# Side-chain replacements in a nanobody against KhpA

The target is the bacterial RNA-binding protein KhpA: MRDLVAMMARGIVDRPDAVRVDIIEPGTDALLELSVDPDDLGHVIGRQGRTARALRQALGAAAAKQDRQAGLEIAD

The starting nanobody, numbered sequentially rather than by an antibody scheme: QLQLVESGGGLVQAGGSLRLSCTASGSTGGMGWFRQGPGKEREFVAVIEVGDDYTYYVDSVKGRFTISRDNAKNTLYLQMNSLKSEDTAVYYCAAVSEDDRKKLYWGKGTRVTVSS

Here is the predicted structure of the unmutated complex.
């Protein structure tokens, strides 16, 4: 789950080395936090939040395959 | 170090199909396809995790594109069906290095042009 979100974010930002994905809450109802360079926040959020929604949907689908749930927070 | 070579791009009419391939020079973590259309930002298209446990597609290609990986050949595929003019872009293969999980390696890209 974490590596999936990181790969997707690194592919769309200008500063991939600043991308971090941290686990805030582990377990079956996990919460992850994505950090990017402040200049890349627009790329991660996307027009009308479309990119952020896609990231959350991808994480949710990956978690569901393992009988888990996972949320994503985007840090600024 | 890790080299990615794409192939399979070209000119195709709307409604047509193309299959893109990407061969990695060594072992990879997750892999994916990204694209950049004329005057647009790079966007992700599809991603596959190591071991084929999970695939994800951007909404605009769901039901039309299929990502797959042949682990024995270190080759990533993108089967593109029902192509639309909006799919016109340079398609890039990307992979995570097993040696440095923060590095994302890119191919040079393969151009796909969908004509009406």
């Amino acid at each position: 789950m974490r590596d999936l979100v990181a790969m997707m974010a690194r592919g769309i930002v200008d500063r991939p080395d600043a991308v971090r994905v941290d686990i805030i809450e582990p377990g079956t109802d996990a919460l992850l936090e994505l950090s990017v360079d402040p200049d890349d926040l627009g790329h991660v959020i996307g027009r009308q939040g479309r990119t952020a929604r896609a990231l959350r949907q991808a994480l949710g689908a990956a978690a569901a395959k393992q009988d888990r749930q996972a949320g994503l927070e985007i840090a600024d | 170090q890790l080299q990615l070579v794409e192939s399979g791009g070209g000119l195709v009419q709307a409604g047509g199909s193309l299959r893109l391939s990407c061969t990695a020079s060594g072992s990879t973590g997750g892999m994916g396809w990204f694209r950049q259309g004329p005057g647009k930002e790079r966007e992700f298209v599809a991603v596959i995790e190591v071991g084929d446990d999970y695939t994800y597609y951007v909404d605009s290609v769901k039901g039309r594109f299929t990502i797959s990986r042949d682990n024995a050949k270190n080759t990533l595929y993108l089967q593109m069906n029902s192509l639309k003019s909006e799919d016109t872009a340079v398609y890039y293969c990307a992979a995570v290095s097993e040696d440095d999980r923060k590095k994302l390696y890119w191919g040079k890209g393969t151009r796909v042009t969908v004509s009406s």

Every structure and outcome here reflects how a prediction model sees the interface, and none comes from a laboratory measurement.

## Glu49Asn + Asp53Gly

What happens when Glu49Asn + Asp53Gly removes two negative charges from the binder's CDR2 loop? Computed binding stays about level, so the starting design remains the incumbent, the best design so far.

Glu49 rests against target Leu4, while Asp53 only grazes target Lys65. Neither new residue holds a steady contact, and binder Leu104 loses touch with target Met7. These particular contacts seem to contribute little here.

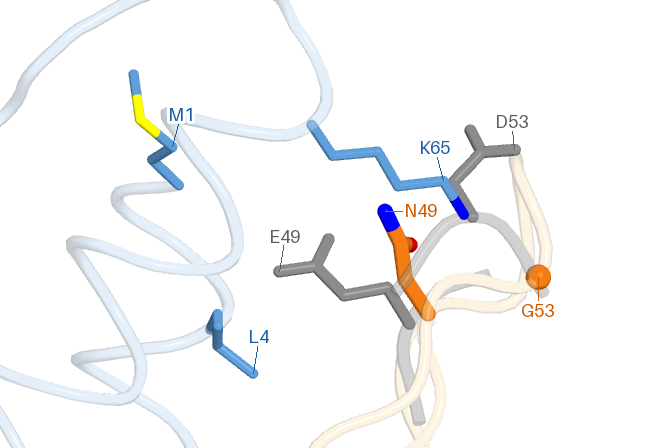
Glu49Asn + Asp53Gly, with old side chains in gray, new ones in orange, and target Met1, Leu4 and Lys65 in blue. Throughout, dashed lines are the polar contacts of just the one model drawn; the discussion ignores those that don't recur across predictions.

## Val47Thr + Asp53Tyr

How does the binder fare with Val47Thr + Asp53Tyr? This mutant underperforms in silico and is set aside.

Val47, on the strand leading into CDR2, sits against target Leu4, Met7 and Met8, a hydrophobic patch on a helix. Threonine has a similar shape but would press a hydroxyl against that patch. This is a plausible cost, although the mutant cannot be placed reliably and Tyr53 may share the blame.

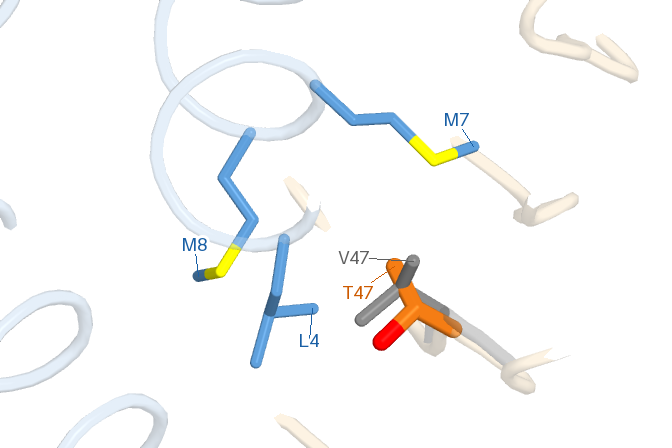
Val47Thr beside target Leu4, Met7 and Met8.

## Leu104Ile

Does it matter if Leu104Ile exchanges one isomer for another in CDR3? Computed binding goes down, and leucine stays.

Leu104 lies against target Met7 and Arg10. Isoleucine is just as greasy but branches closer to the backbone. No dependable model of the mutant complex emerges, yet this single replacement suggests that shape matters here, whether for meeting the target or for holding the loop.

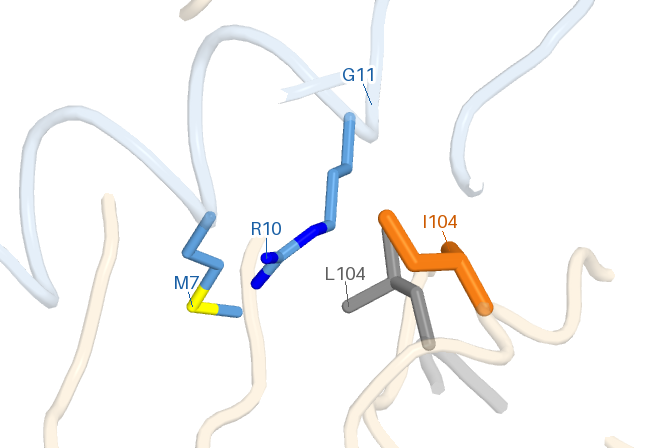
Leu104Ile with target Met7, Arg10 and Gly11.

## Tyr54Met

What does Tyr54Met do by trading a CDR2 ring for a flexible chain? The mutant roughly ties with the incumbent in silico and is not adopted.

Tyr54 leans on target Lys65. Methionine keeps that contact and adds target Ala62, while binder Leu104 slips off target Met7. A nonpolar chain can apparently stand in for the ring along this alanine-rich helix.

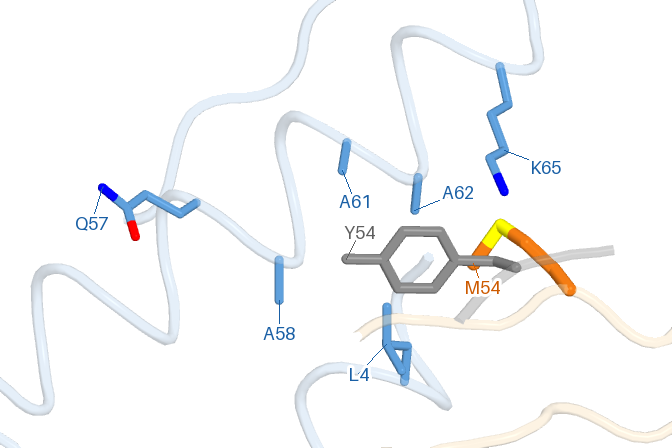
Tyr54Met among target Leu4, Ala58, Ala61, Ala62 and Lys65.

## Asp53Gly + Lys102Asp

Where does Asp53Gly + Lys102Asp, with its charge reversal in CDR3, leave the design? There is little change in computed binding, and the incumbent stands.

Lys102 lies against target Arg10, and Asp53 is only at the fringe of target Lys65. An aspartate near an arginine might form a salt bridge, but the mutant's placement is too uncertain to show one. The contacts leave this tie unexplained.

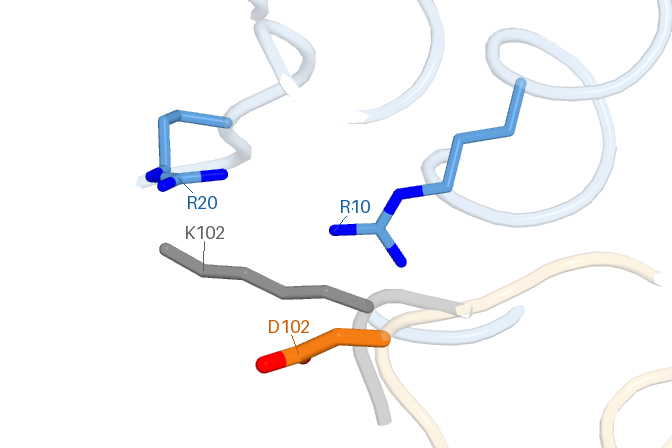
Lys102Asp with target Arg10 and Arg20.

## Glu49Arg + Tyr54Arg

What if Glu49Arg + Tyr54Arg puts two arginines into CDR2? The pair underperforms in silico, so neither is kept.

In the incumbent, Glu49 touches target Leu4 and Tyr54 touches target Lys65. The replacements would bring bulky positive groups up to a leucine and a lysine. Poor solvation and charge repulsion are reasonable guesses, but there is no trustworthy arrangement to inspect, and the two effects cannot be separated.

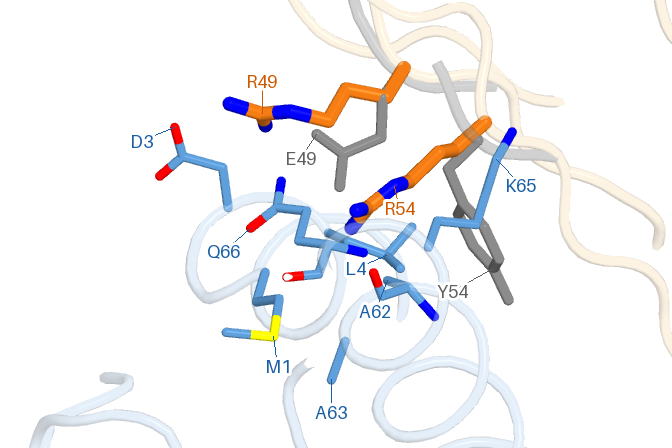
Glu49Arg + Tyr54Arg laid onto the incumbent's pose, near target Asp3, Leu4, Ala62 and Lys65.

## Tyr54Glu + Leu104Thr

Which way does Tyr54Glu + Leu104Thr move the prediction? Computed binding goes down, leaving the incumbent in place.

Both replacements shrink a side chain and make it more polar. That probably weakens the packing of Tyr54 on target Lys65, of Leu104 on target Met7 and Arg10, or both. Threonine also branches early, as isoleucine does. With no settled geometry for the mutant, these remain inferences.

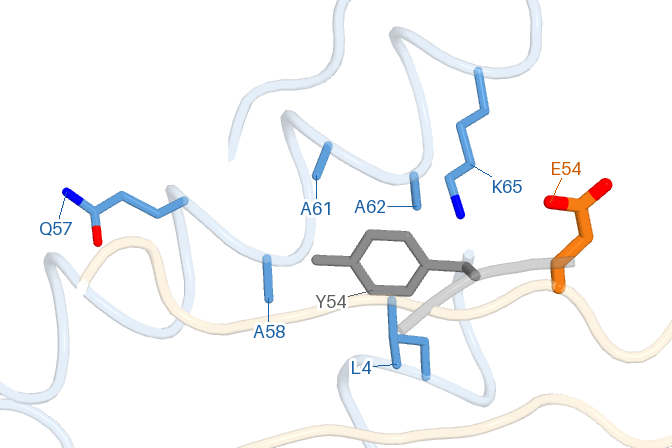
Tyr54Glu with target Leu4, Ala58, Ala61, Ala62 and Lys65.

## Tyr56Trp

What comes of Tyr56Trp, which enlarges a ring at the far end of CDR2? The mutant outperforms the starting design in silico and becomes the incumbent.

Tyr56 contacts target Gln57 and Ala58 on one helix. Tryptophan keeps Ala58, gives up Gln57, and reaches target Ala54 as well as Met8 on another helix. Binder Phe44 also gains target Ile12 and Thr51. The broad indole seems to span the nonpolar surface between the helices and help the framework settle against it.

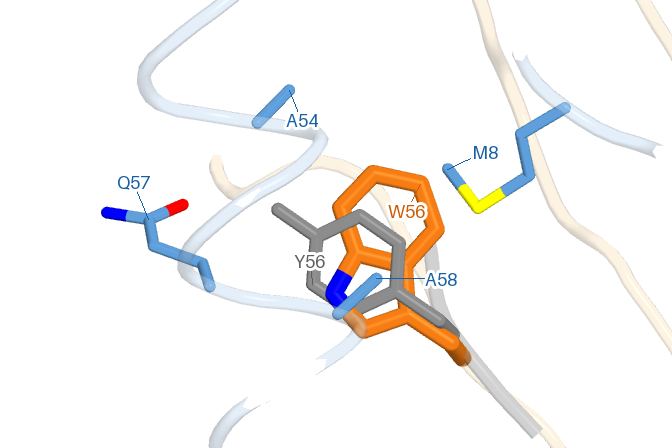
Tyr56Trp beside target Met8, Ala54, Gln57 and Ala58.

## Glu49Trp

With Trp56 carried forward, what does Glu49Trp do? Computed binding goes up sharply, and this mutant takes over.

Glutamate touches only target Leu4, whereas tryptophan covers Asp3, Leu4 and Met7, although binder Val47 loses its own contact with Met7. The likely benefit is a large ring lying over the start of the target's first helix. Removing the charge seems insufficient, since the earlier mutant containing Asn49 makes no headway.

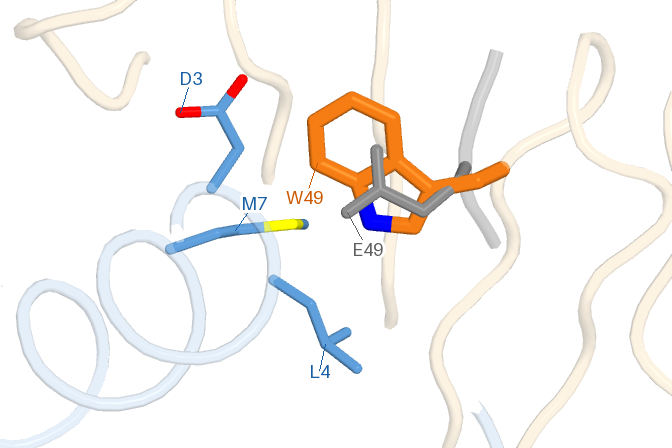
Glu49Trp with target Asp3, Leu4 and Met7.

## Asp53Glu

How does the design respond when Asp53Glu lengthens an acidic side chain by one carbon? It holds about even in silico, and Asp53 is retained.

In the incumbent, Asp53 now makes a backbone hydrogen bond with target Lys65. Glutamate preserves it, as one might expect of a bond involving the main chain. Binder Tyr54 stops packing against Lys65, at no evident net cost.

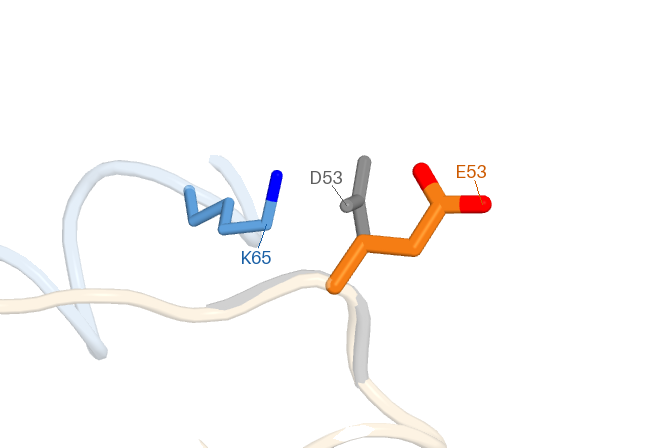
Asp53Glu next to target Lys65.

## Gly32Arg + Asp53Thr + Tyr54Asn

What should we expect of Gly32Arg + Asp53Thr + Tyr54Asn? Computed binding goes down steeply, and all three are discarded.

By now Tyr54 nestles against target Leu4, Ala61, Ala62 and Lys65 and hydrogen-bonds to the backbone of Ala58. Asparagine could hardly cover that surface. Gly32, at the end of CDR1, skims target Met7 and may leave no room for arginine, while Thr53 could disturb the backbone bond to Lys65. The mutant has no reliable pose to help apportion the loss.

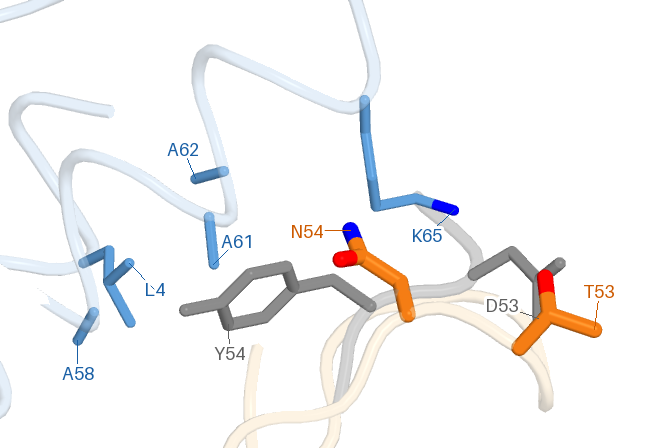
Asp53Thr + Tyr54Asn laid onto the incumbent's pose, with target Leu4, Ala58, Ala61, Ala62 and Lys65.

## Gly30Tyr + Trp49Glu

What happens when Gly30Tyr + Trp49Glu adds a ring to CDR1 and removes one from CDR2? This mutant outperforms the incumbent in silico and succeeds it.

Gly30 scarcely reaches target Met7, but tyrosine covers Asp3, Leu4 and Met7, the very residues Trp49 vacates. The restored Glu49 has no lasting contact. Binder Phe34 gains target Met7, and binder Asp52 forms a salt bridge with target Lys65 as the Asp53 backbone bond disappears.

The mutant differs from the earlier Tyr56Trp design only by Tyr30, which isolates the value of that ring. This patch apparently accepts an aromatic cover from either loop.

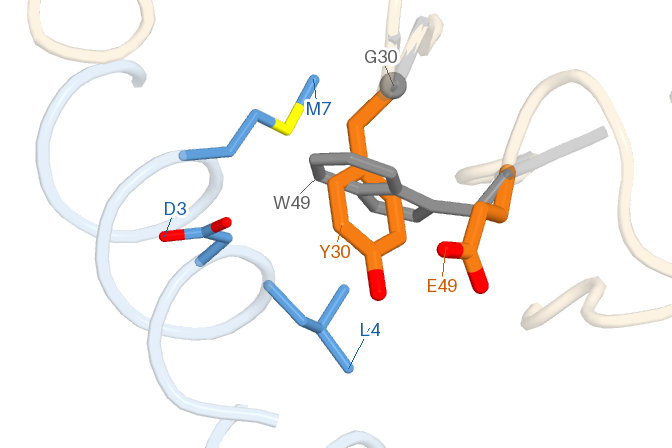
Gly30Tyr + Trp49Glu around target Asp3, Leu4 and Met7.

## Tyr30Lys + Asp53Pro + Tyr54Asn

How does Tyr30Lys + Asp53Pro + Tyr54Asn compare? It underperforms in silico by a wide margin, so the incumbent keeps its place.

Lys30 still meets target Asp3 and Met7 but misses Leu4. Asn54 gives up the tyrosine's broad footprint and merely brushes target Lys65, and Pro53 holds no contact. Binder Val47 and Trp56 pick up target Leu4, and binder Thr55 gains a backbone bond to Lys65. However, binder Phe34 loses target Met7, and Phe44 loses target Ile12 and Thr51. The pattern suggests a shifted, less well packed interface, with no single replacement identifiable as the cause.

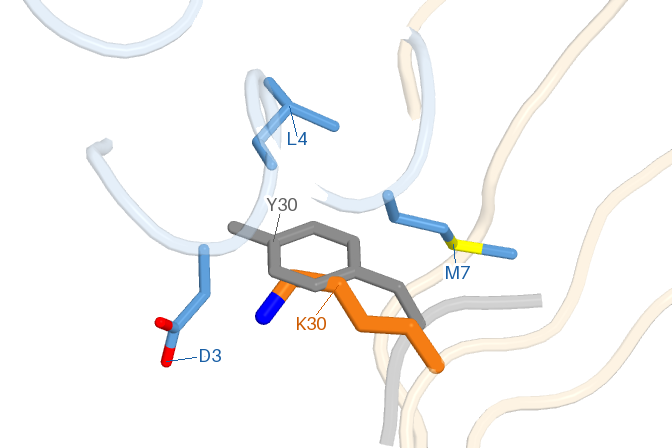
Tyr30Lys with target Asp3, Leu4 and Met7.

## Tyr30Gly + Asp52Ser + Lys102Pro

What follows when Tyr30Gly + Asp52Ser + Lys102Pro alters all three CDRs? Computed binding goes down a long way, and the mutant is dropped.

Glycine removes the ring over target Asp3, Leu4 and Met7, and serine cannot form the salt bridge with target Lys65. Lys102 now has a backbone hydrogen bond to target Arg10, which proline, rigid and lacking an amide hydrogen, could disrupt. Any of these may matter, and the prediction offers no firm structure to decide among them.

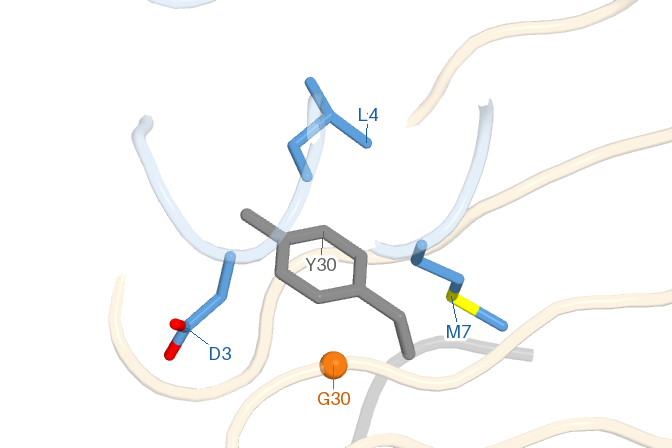
Tyr30Gly beside target Asp3, Leu4 and Met7.

## Gly32Glu

What does Gly32Glu do on its own? The mutant underperforms heavily in silico, so glycine stays.

Gly32 makes only glancing contact with target Met7, but a position with little contact need not have spare room. Glutamate would probably force both bulk and charge against a hydrophobic surface, although its placement is unresolved. The same reading fits the earlier mutant containing Arg32, which has the opposite charge.

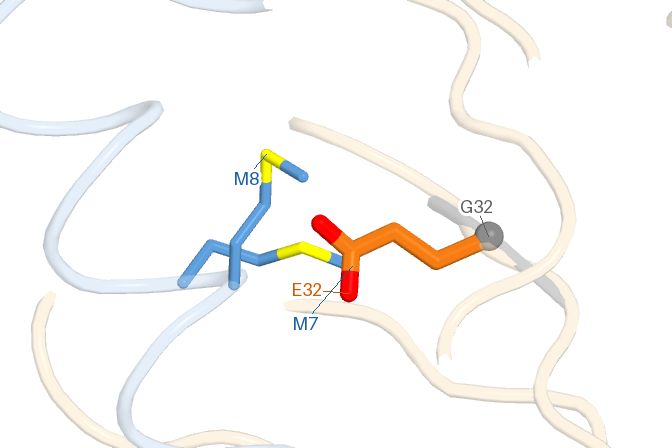
Gly32Glu laid onto the incumbent's pose, near target Met7 and Met8.

## Tyr54Phe + Ser97Glu + Arg101His

How does Tyr54Phe + Ser97Glu + Arg101His, spanning CDR2 and CDR3, turn out? Computed binding goes up, and all three replacements are carried forward.

Phe54 retains target Leu4, Ala61, Ala62 and Lys65 while losing the hydrogen bond to Ala58, so the hydroxyl appears dispensable. His101 exchanges arginine's salt bridge with target Asp3 for a hydrogen bond and packing there, and adds a backbone bond to target Arg10. Position 97 has no stable contact before or after. The histidine is a tempting explanation, but the gain belongs to the set.

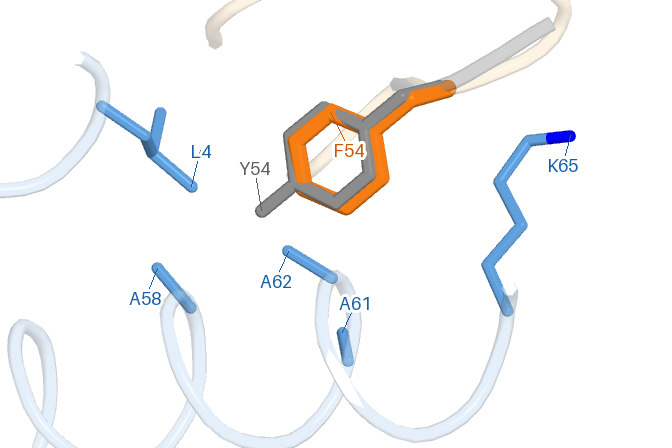
Tyr54Phe among target Leu4, Ala58, Ala61, Ala62 and Lys65.

## Gly30Tyr + Tyr54Phe + Tyr56Trp + Ser97Glu + Arg101His

The best design overall carries these five replacements. It far outperforms the starting nanobody in silico, and its interface is predicted with confidence.

Its sequence is: QLQLVESGGGLVQAGGSLRLSCTASGSTGYMGWFRQGPGKEREFVAVIEVGDDFTWYVDSVKGRFTISRDNAKNTLYLQMNSLKSEDTAVYYCAAVEEDDHKKLYWGKGTRVTVSS

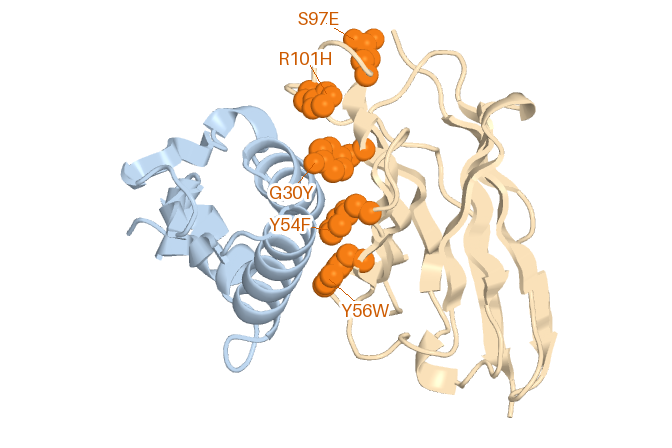
The whole final complex, with the target in pale blue, the binder in pale orange, and side chains that differ from the start as orange spheres.

## What does KhpA want from a binder?

The predictions favor broad nonpolar cover over the target's helices. Target Asp3, Leu4 and Met7 suit an aromatic ring, supplied by binder Tyr30 or alternatively Trp49. Binder Trp56 spans target Met8, Ala54 and Ala58, while a large, mostly nonpolar residue at binder position 54 meets target Leu4, Ala61, Ala62 and Lys65. Binder Phe34, Phe44, Val47, Val96, Leu104 and Trp106 complete the hydrophobic face around target Met7, Met8, Gly11 and Ile12.

Polar contacts border this face in the favored model. Binder Asp52 pairs with target Lys65, His101 bonds to target Asp3, and positions 101 and 102 make backbone bonds with target Arg10. Framework Glu41 and Arg42 bond to target His43 and the Gly11 backbone, respectively.

The predictions disfavor a bulky charged residue in place of binder Gly32 and early branching at position 104. Less certainly, because those replacements come in groups, they disfavor charged or small polar residues at 54, threonine at 47, and losing the ring at 30.